The target is a Nocardia protein containing a TetR family transcriptional regulator C-terminal domain. The site is a mostly helical surface, and the binder is a nanobody, numbered sequentially along its chain.

Target: MGPTATRVGGERLAAVIEKITASRPAQQWLDALIGWWVNALETSSFRTGCPIVGAALAESEPGVQAAAGAVFADWHEKLGSAMETAGLPAEESASLASFVFSAMEGAIVQARAMKSTQPLVDAQQQLGVLFDHYLGAAK

Starting nanobody: QVQLQESGGGLVQAGGSLRLSCAVSGITDGKYSVYWYRQAPGKQRELVAIIYFYGGTKYADSAKGRFTISRDNTKNTVYLQMDNLKPEDTAVYYCNADYDLDQYWGQGTQVTVSS

All structures and outcomes here are computed predictions, not measurements. Each candidate is compared with the working design, the best so far.

## Candidate 1

Suppose Y54S/N96A is introduced. What happens to predicted binding?

It falls sharply. In CDR2, Ser54 gives up tyrosine's contacts with target Gly35, Val38, Val121 and Gln124, hydrogen-bonding instead to Asn39 and Glu42 as the pose shifts. Ala96 cannot keep asparagine's hydrogen bond to target Gln28.

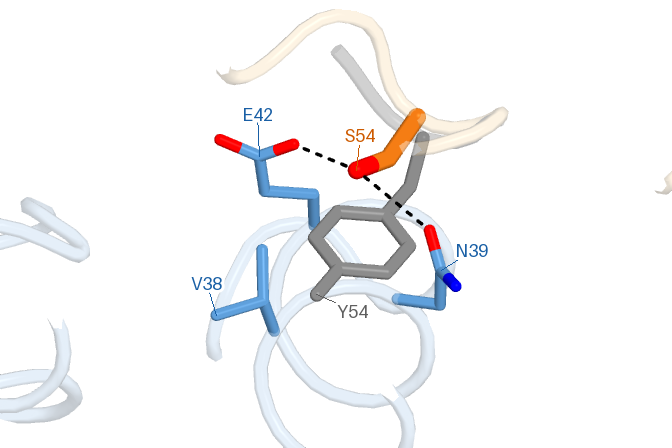
Y54S near target Val38, Asn39 and Glu42, with the old side chain gray, the new orange and target residues blue. Each close-up shows one of several predicted models, with close polar atoms joined by dashes; the description keeps to bonds found in a majority of the models.

## Candidate 2

If you tried K31L/D100N, what would you anticipate?

A predicted improvement. In CDR1, Leu31 trades lysine's hydrogen bond to target Asn39 for packing against Glu42. In CDR3, Asn100 grazes target Trp36 and Asn39, where aspartate had no stable contact. Either replacement could be responsible, and both enter the working design.

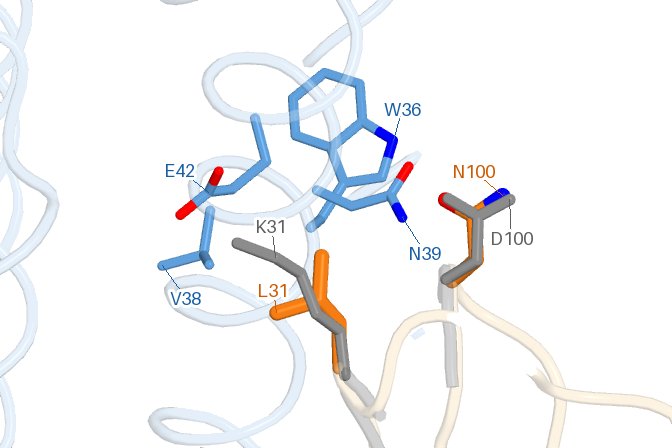
K31L/D100N near target Trp36, Val38, Asn39 and Glu42.

## Candidate 3

True or false: L31Y/L101F strengthens predicted binding.

False; it weakens. Tyr31 adds contacts with target Val38 and Asn39, and Phe101 packs against target Leu33 in place of Lys19. Binder Gln103 loses hydrogen bonds to target Ser23 and Gln28, so the larger side chains may disturb their surroundings.

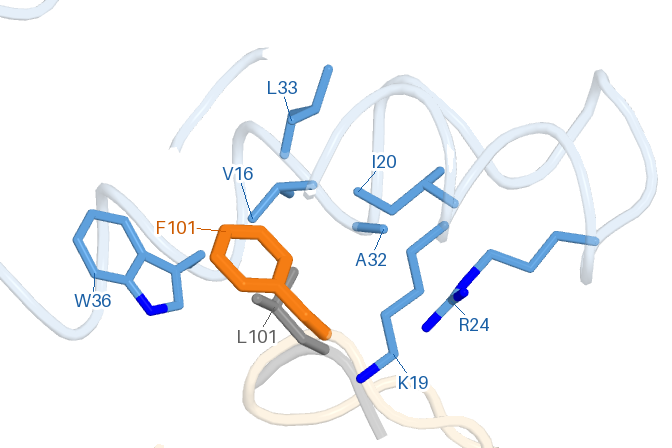
L101F near target Val16, Ile20, Leu33 and Trp36.

## Candidate 4

What does S33Y/Y52F do to predicted binding?

It drops steeply. Tyr33 replaces serine's hydrogen bond to target Asp31 with packing and backbone bonds at Asp31 and Gly35, while Phe52 keeps tyrosine's packing. Binder Tyr35 and Asn96 lose their bonds to target Asp31 and Gln28, possibly through crowding.

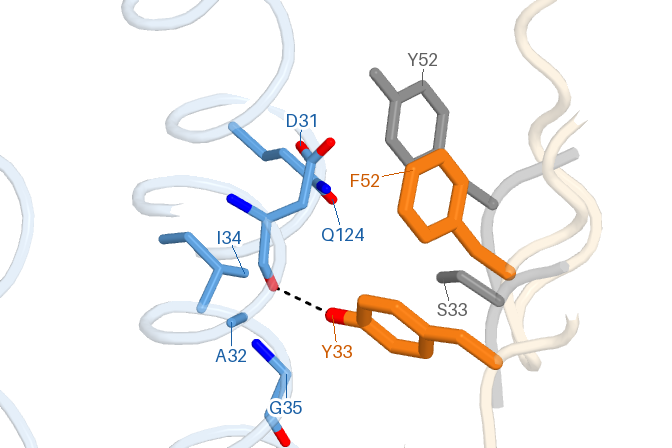
S33Y/Y52F near target Asp31 and Gly35.

## Candidate 5

What would you expect from S33G alone?

A large predicted decline. Glycine removes the hydroxyl that bonds to target Asp31. Binder Tyr52 gains a bond to that aspartate but apparently cannot compensate, suggesting that a small polar side chain suits position 33.

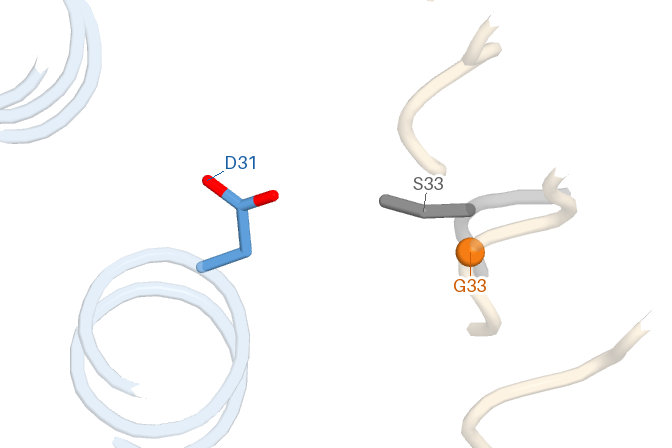
S33G near target Asp31.

## Candidate 6

True or false: F53W improves predicted binding.

True, and it joins the working design. In CDR2, Trp53 retains phenylalanine's packing against target Val38 and Val121, reaches Thr117 and hydrogen-bonds to Gln124. The indole offers both a broader surface and an NH donor, which probably explains the gain.

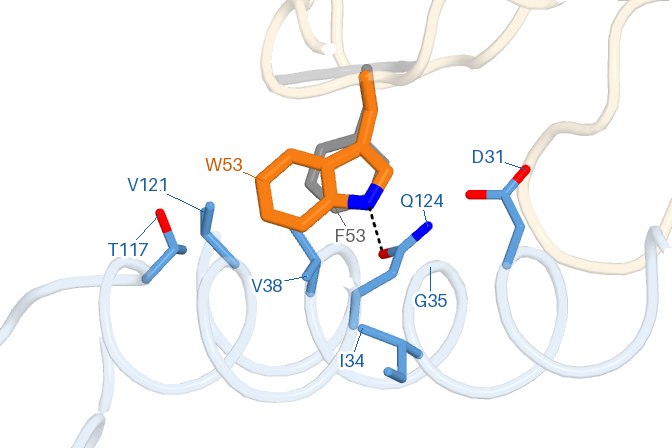
F53W near target Val38, Thr117, Val121 and Gln124.

## Candidate 7

How does predicted binding respond to Y99T?

It decreases. Tyr99 in CDR3 only brushes target Asn39, and threonine makes no lasting contact. Binder Leu31 also loses the packing it has by now against target Val38, so the ring may support neighbouring residues.

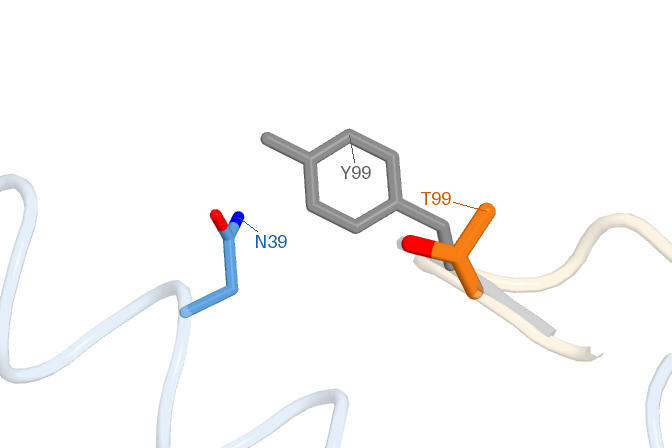
Y99T near target Asn39.

## Candidate 8

What outcome would you anticipate for S33Y/Y35N?

A predicted decline. Tyr33 exchanges serine's bond to target Asp31 for contacts with Asp31 and Ala32. Asn35 loses tyrosine's bond to target Asp31 and scarcely reaches Gln28. Binder Trp53 also leaves target Thr117 and Val121.

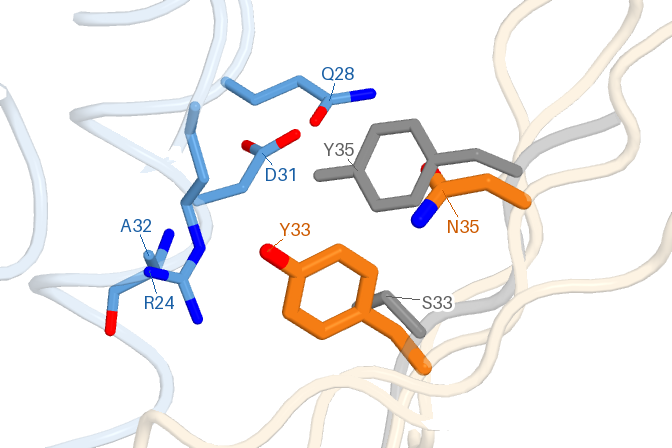
S33Y/Y35N near target Gln28, Asp31 and Ala32.

## Candidate 9

True or false: L31N/L101R strengthens predicted binding.

False; it becomes much weaker. Asn31 swaps packing against target Val38 and Glu42 for hydrogen bonds to Asn39 and Glu42. Arg101 still packs against target Trp36 but loses Val16 and Ile20, a nonpolar patch that probably suits a charge poorly.

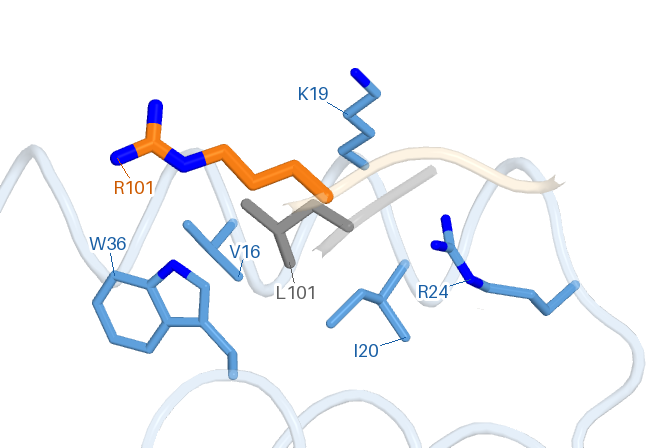
L101R near target Val16, Ile20 and Trp36.

## Candidate 10

Suppose L101F is introduced alone. What happens to predicted binding?

It falls sharply. Phenylalanine keeps leucine's contacts with target Val16, Trp36 and Arg24, but no longer packs against Lys19 or Ile20. Being hydrophobic seems insufficient; leucine's branched shape probably fits better than a flat ring.

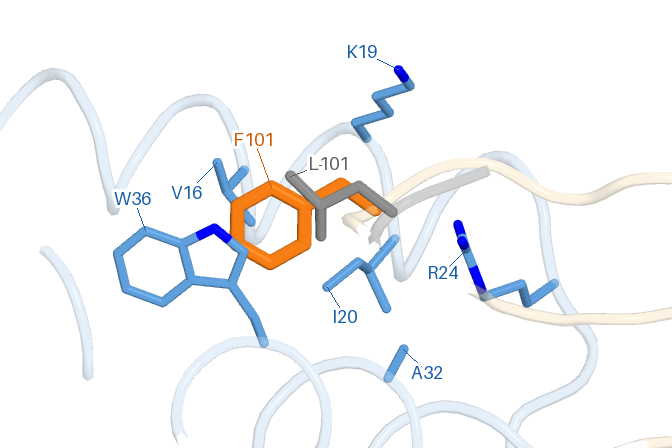
L101F near target Val16, Lys19, Ile20 and Trp36.

## Candidate 11

If you tried L31K/Y54N, what would you expect?

A large predicted decline. Lys31 loses leucine's packing and hardly meets target Glu42, despite their opposite charges. Asn54 only grazes target Val121, where tyrosine covered Val121, Gln124 and Gln125. Binder Trp53 also loses target Thr117 and Gln124.

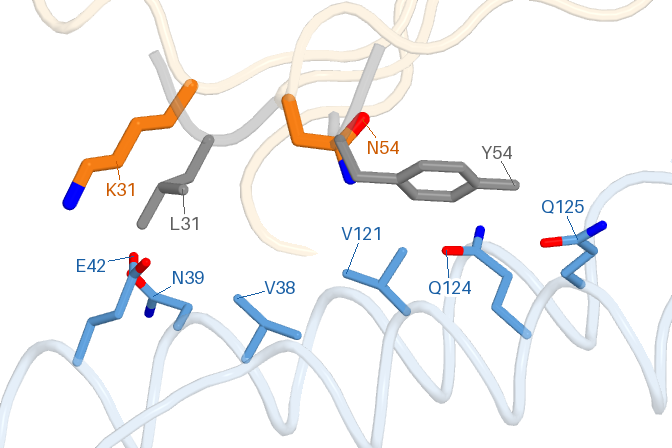
L31K/Y54N near target Val38, Glu42, Val121, Gln124 and Gln125.

## Candidate 12

True or false: D29N/D98E improves predicted binding.

True, and both replacements are carried forward. In CDR1, Asn29 turns a glancing contact with target Asn39 into a hydrogen bond, and binder Leu31 and Asn100 also close on Asn39. In CDR3, the longer Glu98 keeps the salt bridge to target Arg24 and reaches Ala32. Their contributions cannot be separated.

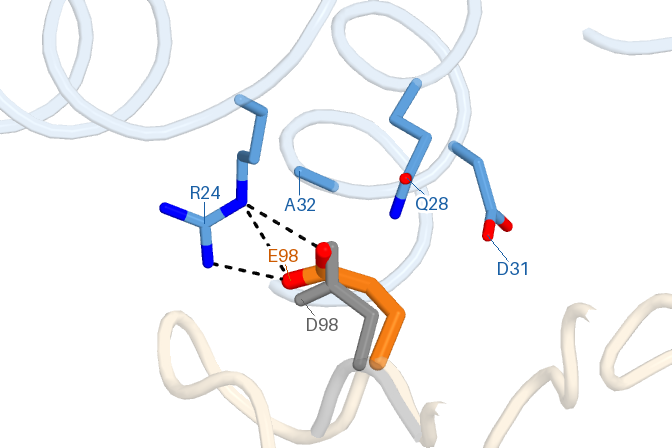
D98E near target Arg24 and Ala32.

## Candidate 13

What does Y35H/W53F do to predicted binding?

It decreases. His35 still packs against target Gln28 but loses tyrosine's contacts with Asp31. Phe53 gains target Gly35 while giving up Thr117 and the bond to Gln124. Each smaller ring thus forfeits a hydrogen bond.

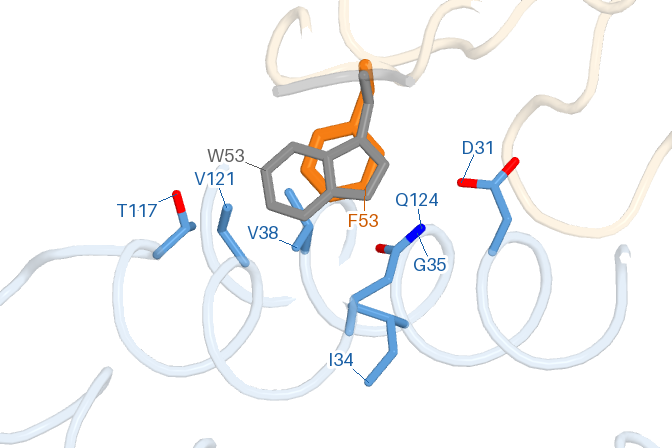
W53F near target Gly35, Val38, Thr117, Val121 and Gln124.

## Candidate 14

What would you anticipate from Y35F/Y54N?

A predicted decline. Phe35 preserves packing against target Gln28 and Asp31 but lacks the hydroxyl that bonds to Asp31. Asn54 keeps target Val121 and loses Gln124 and Gln125. Either loss could matter.

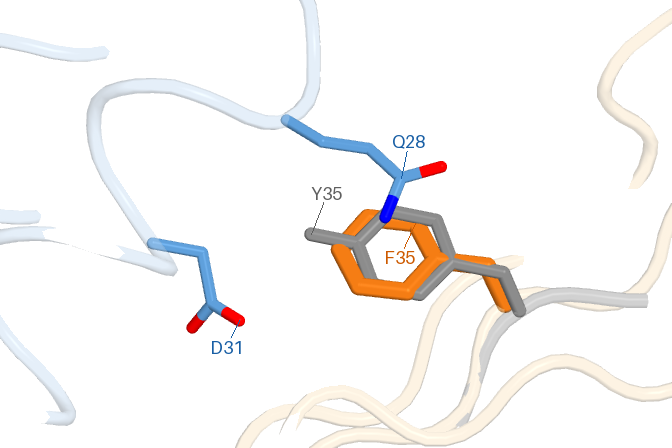
Y35F near target Gln28 and Asp31.

## Candidate 15

True or false: L31E/Y35G strengthens predicted binding.

False; it weakens greatly. Glu31 loses leucine's packing and brings a negative charge close to target Glu42, which likely repels it. Binder Gly35 has none of tyrosine's contacts with target Gln28 and Asp31.

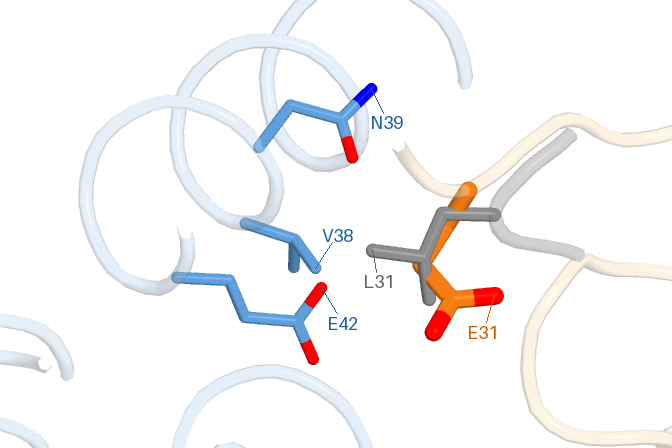
L31E near target Val38, Asn39 and Glu42.

## Candidate 16

Suppose Y35S/N100W is introduced. What happens to predicted binding?

It drops steeply. Trp100 extends asparagine's packing against target Asn39 to Trp36 and Ala40, but binder Asn29 and Leu31 lose contacts with Asn39. Ser35 has a hydroxyl yet makes no stable contact, presumably because it is too short.

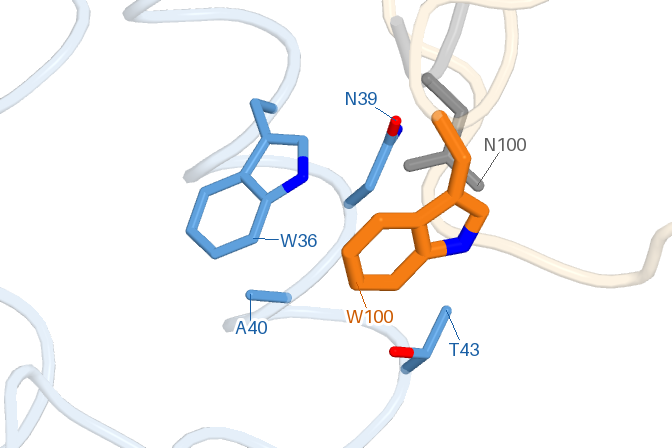
N100W near target Trp36, Asn39 and Ala40.

## What the predictions favor

The best design is candidate 12, carrying D29N/K31L/F53W/D98E/D100N. Its modelled interface is confident, and it is predicted to bind far better than the starting nanobody.

Final nanobody: QVQLQESGGGLVQAGGSLRLSCAVSGITNGLYSVYWYRQAPGKQRELVAIIYWYGGTKYADSAKGRFTISRDNTKNTVYLQMDNLKPEDTAVYYCNAEYNLDQYWGQGTQVTVSS

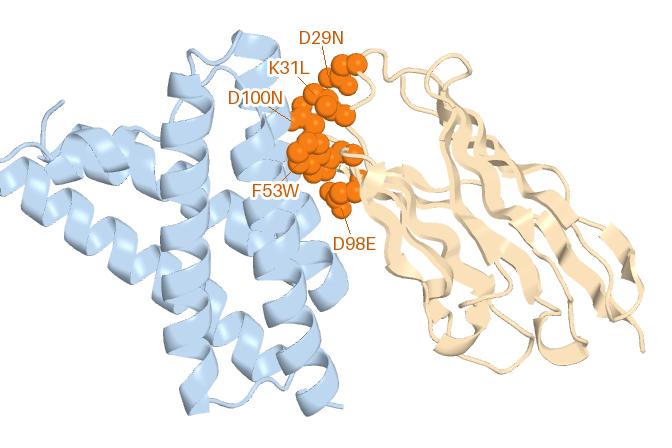
The final complex, with the target pale blue, the binder pale orange and side chains that differ from the start as orange spheres.

Single replacements give the clearest guidance. The predictions favor leucine at binder position 101 against target Val16, Ile20 and Trp36, tryptophan at 53 across target Val38, Thr117, Val121 and Gln124, serine at 33 beside target Asp31, and tyrosine at 99 near target Asn39.

Paired replacements suggest, less directly, tyrosine at 35 for target Gln28 and Asp31, tyrosine at 54 for target Val121, Gln124 and Gln125, and leucine at 31 for target Val38 and Glu42. The best design also sets asparagines 29 and 100 against target Asn39 and asparagine 96 against Gln28. Binder Glu98, Asp102 and Lys58 form salt bridges with target Arg24, Lys19 and Asp132, respectively, though the last two pairings are never varied.

The predictions argue against shrinking the binder's aromatic side chains, placing a charge at 31 or 101, putting phenylalanine at 101, or using glycine or tyrosine at 33. Extra contacts at one position can come with losses elsewhere, so judge each replacement across the whole interface.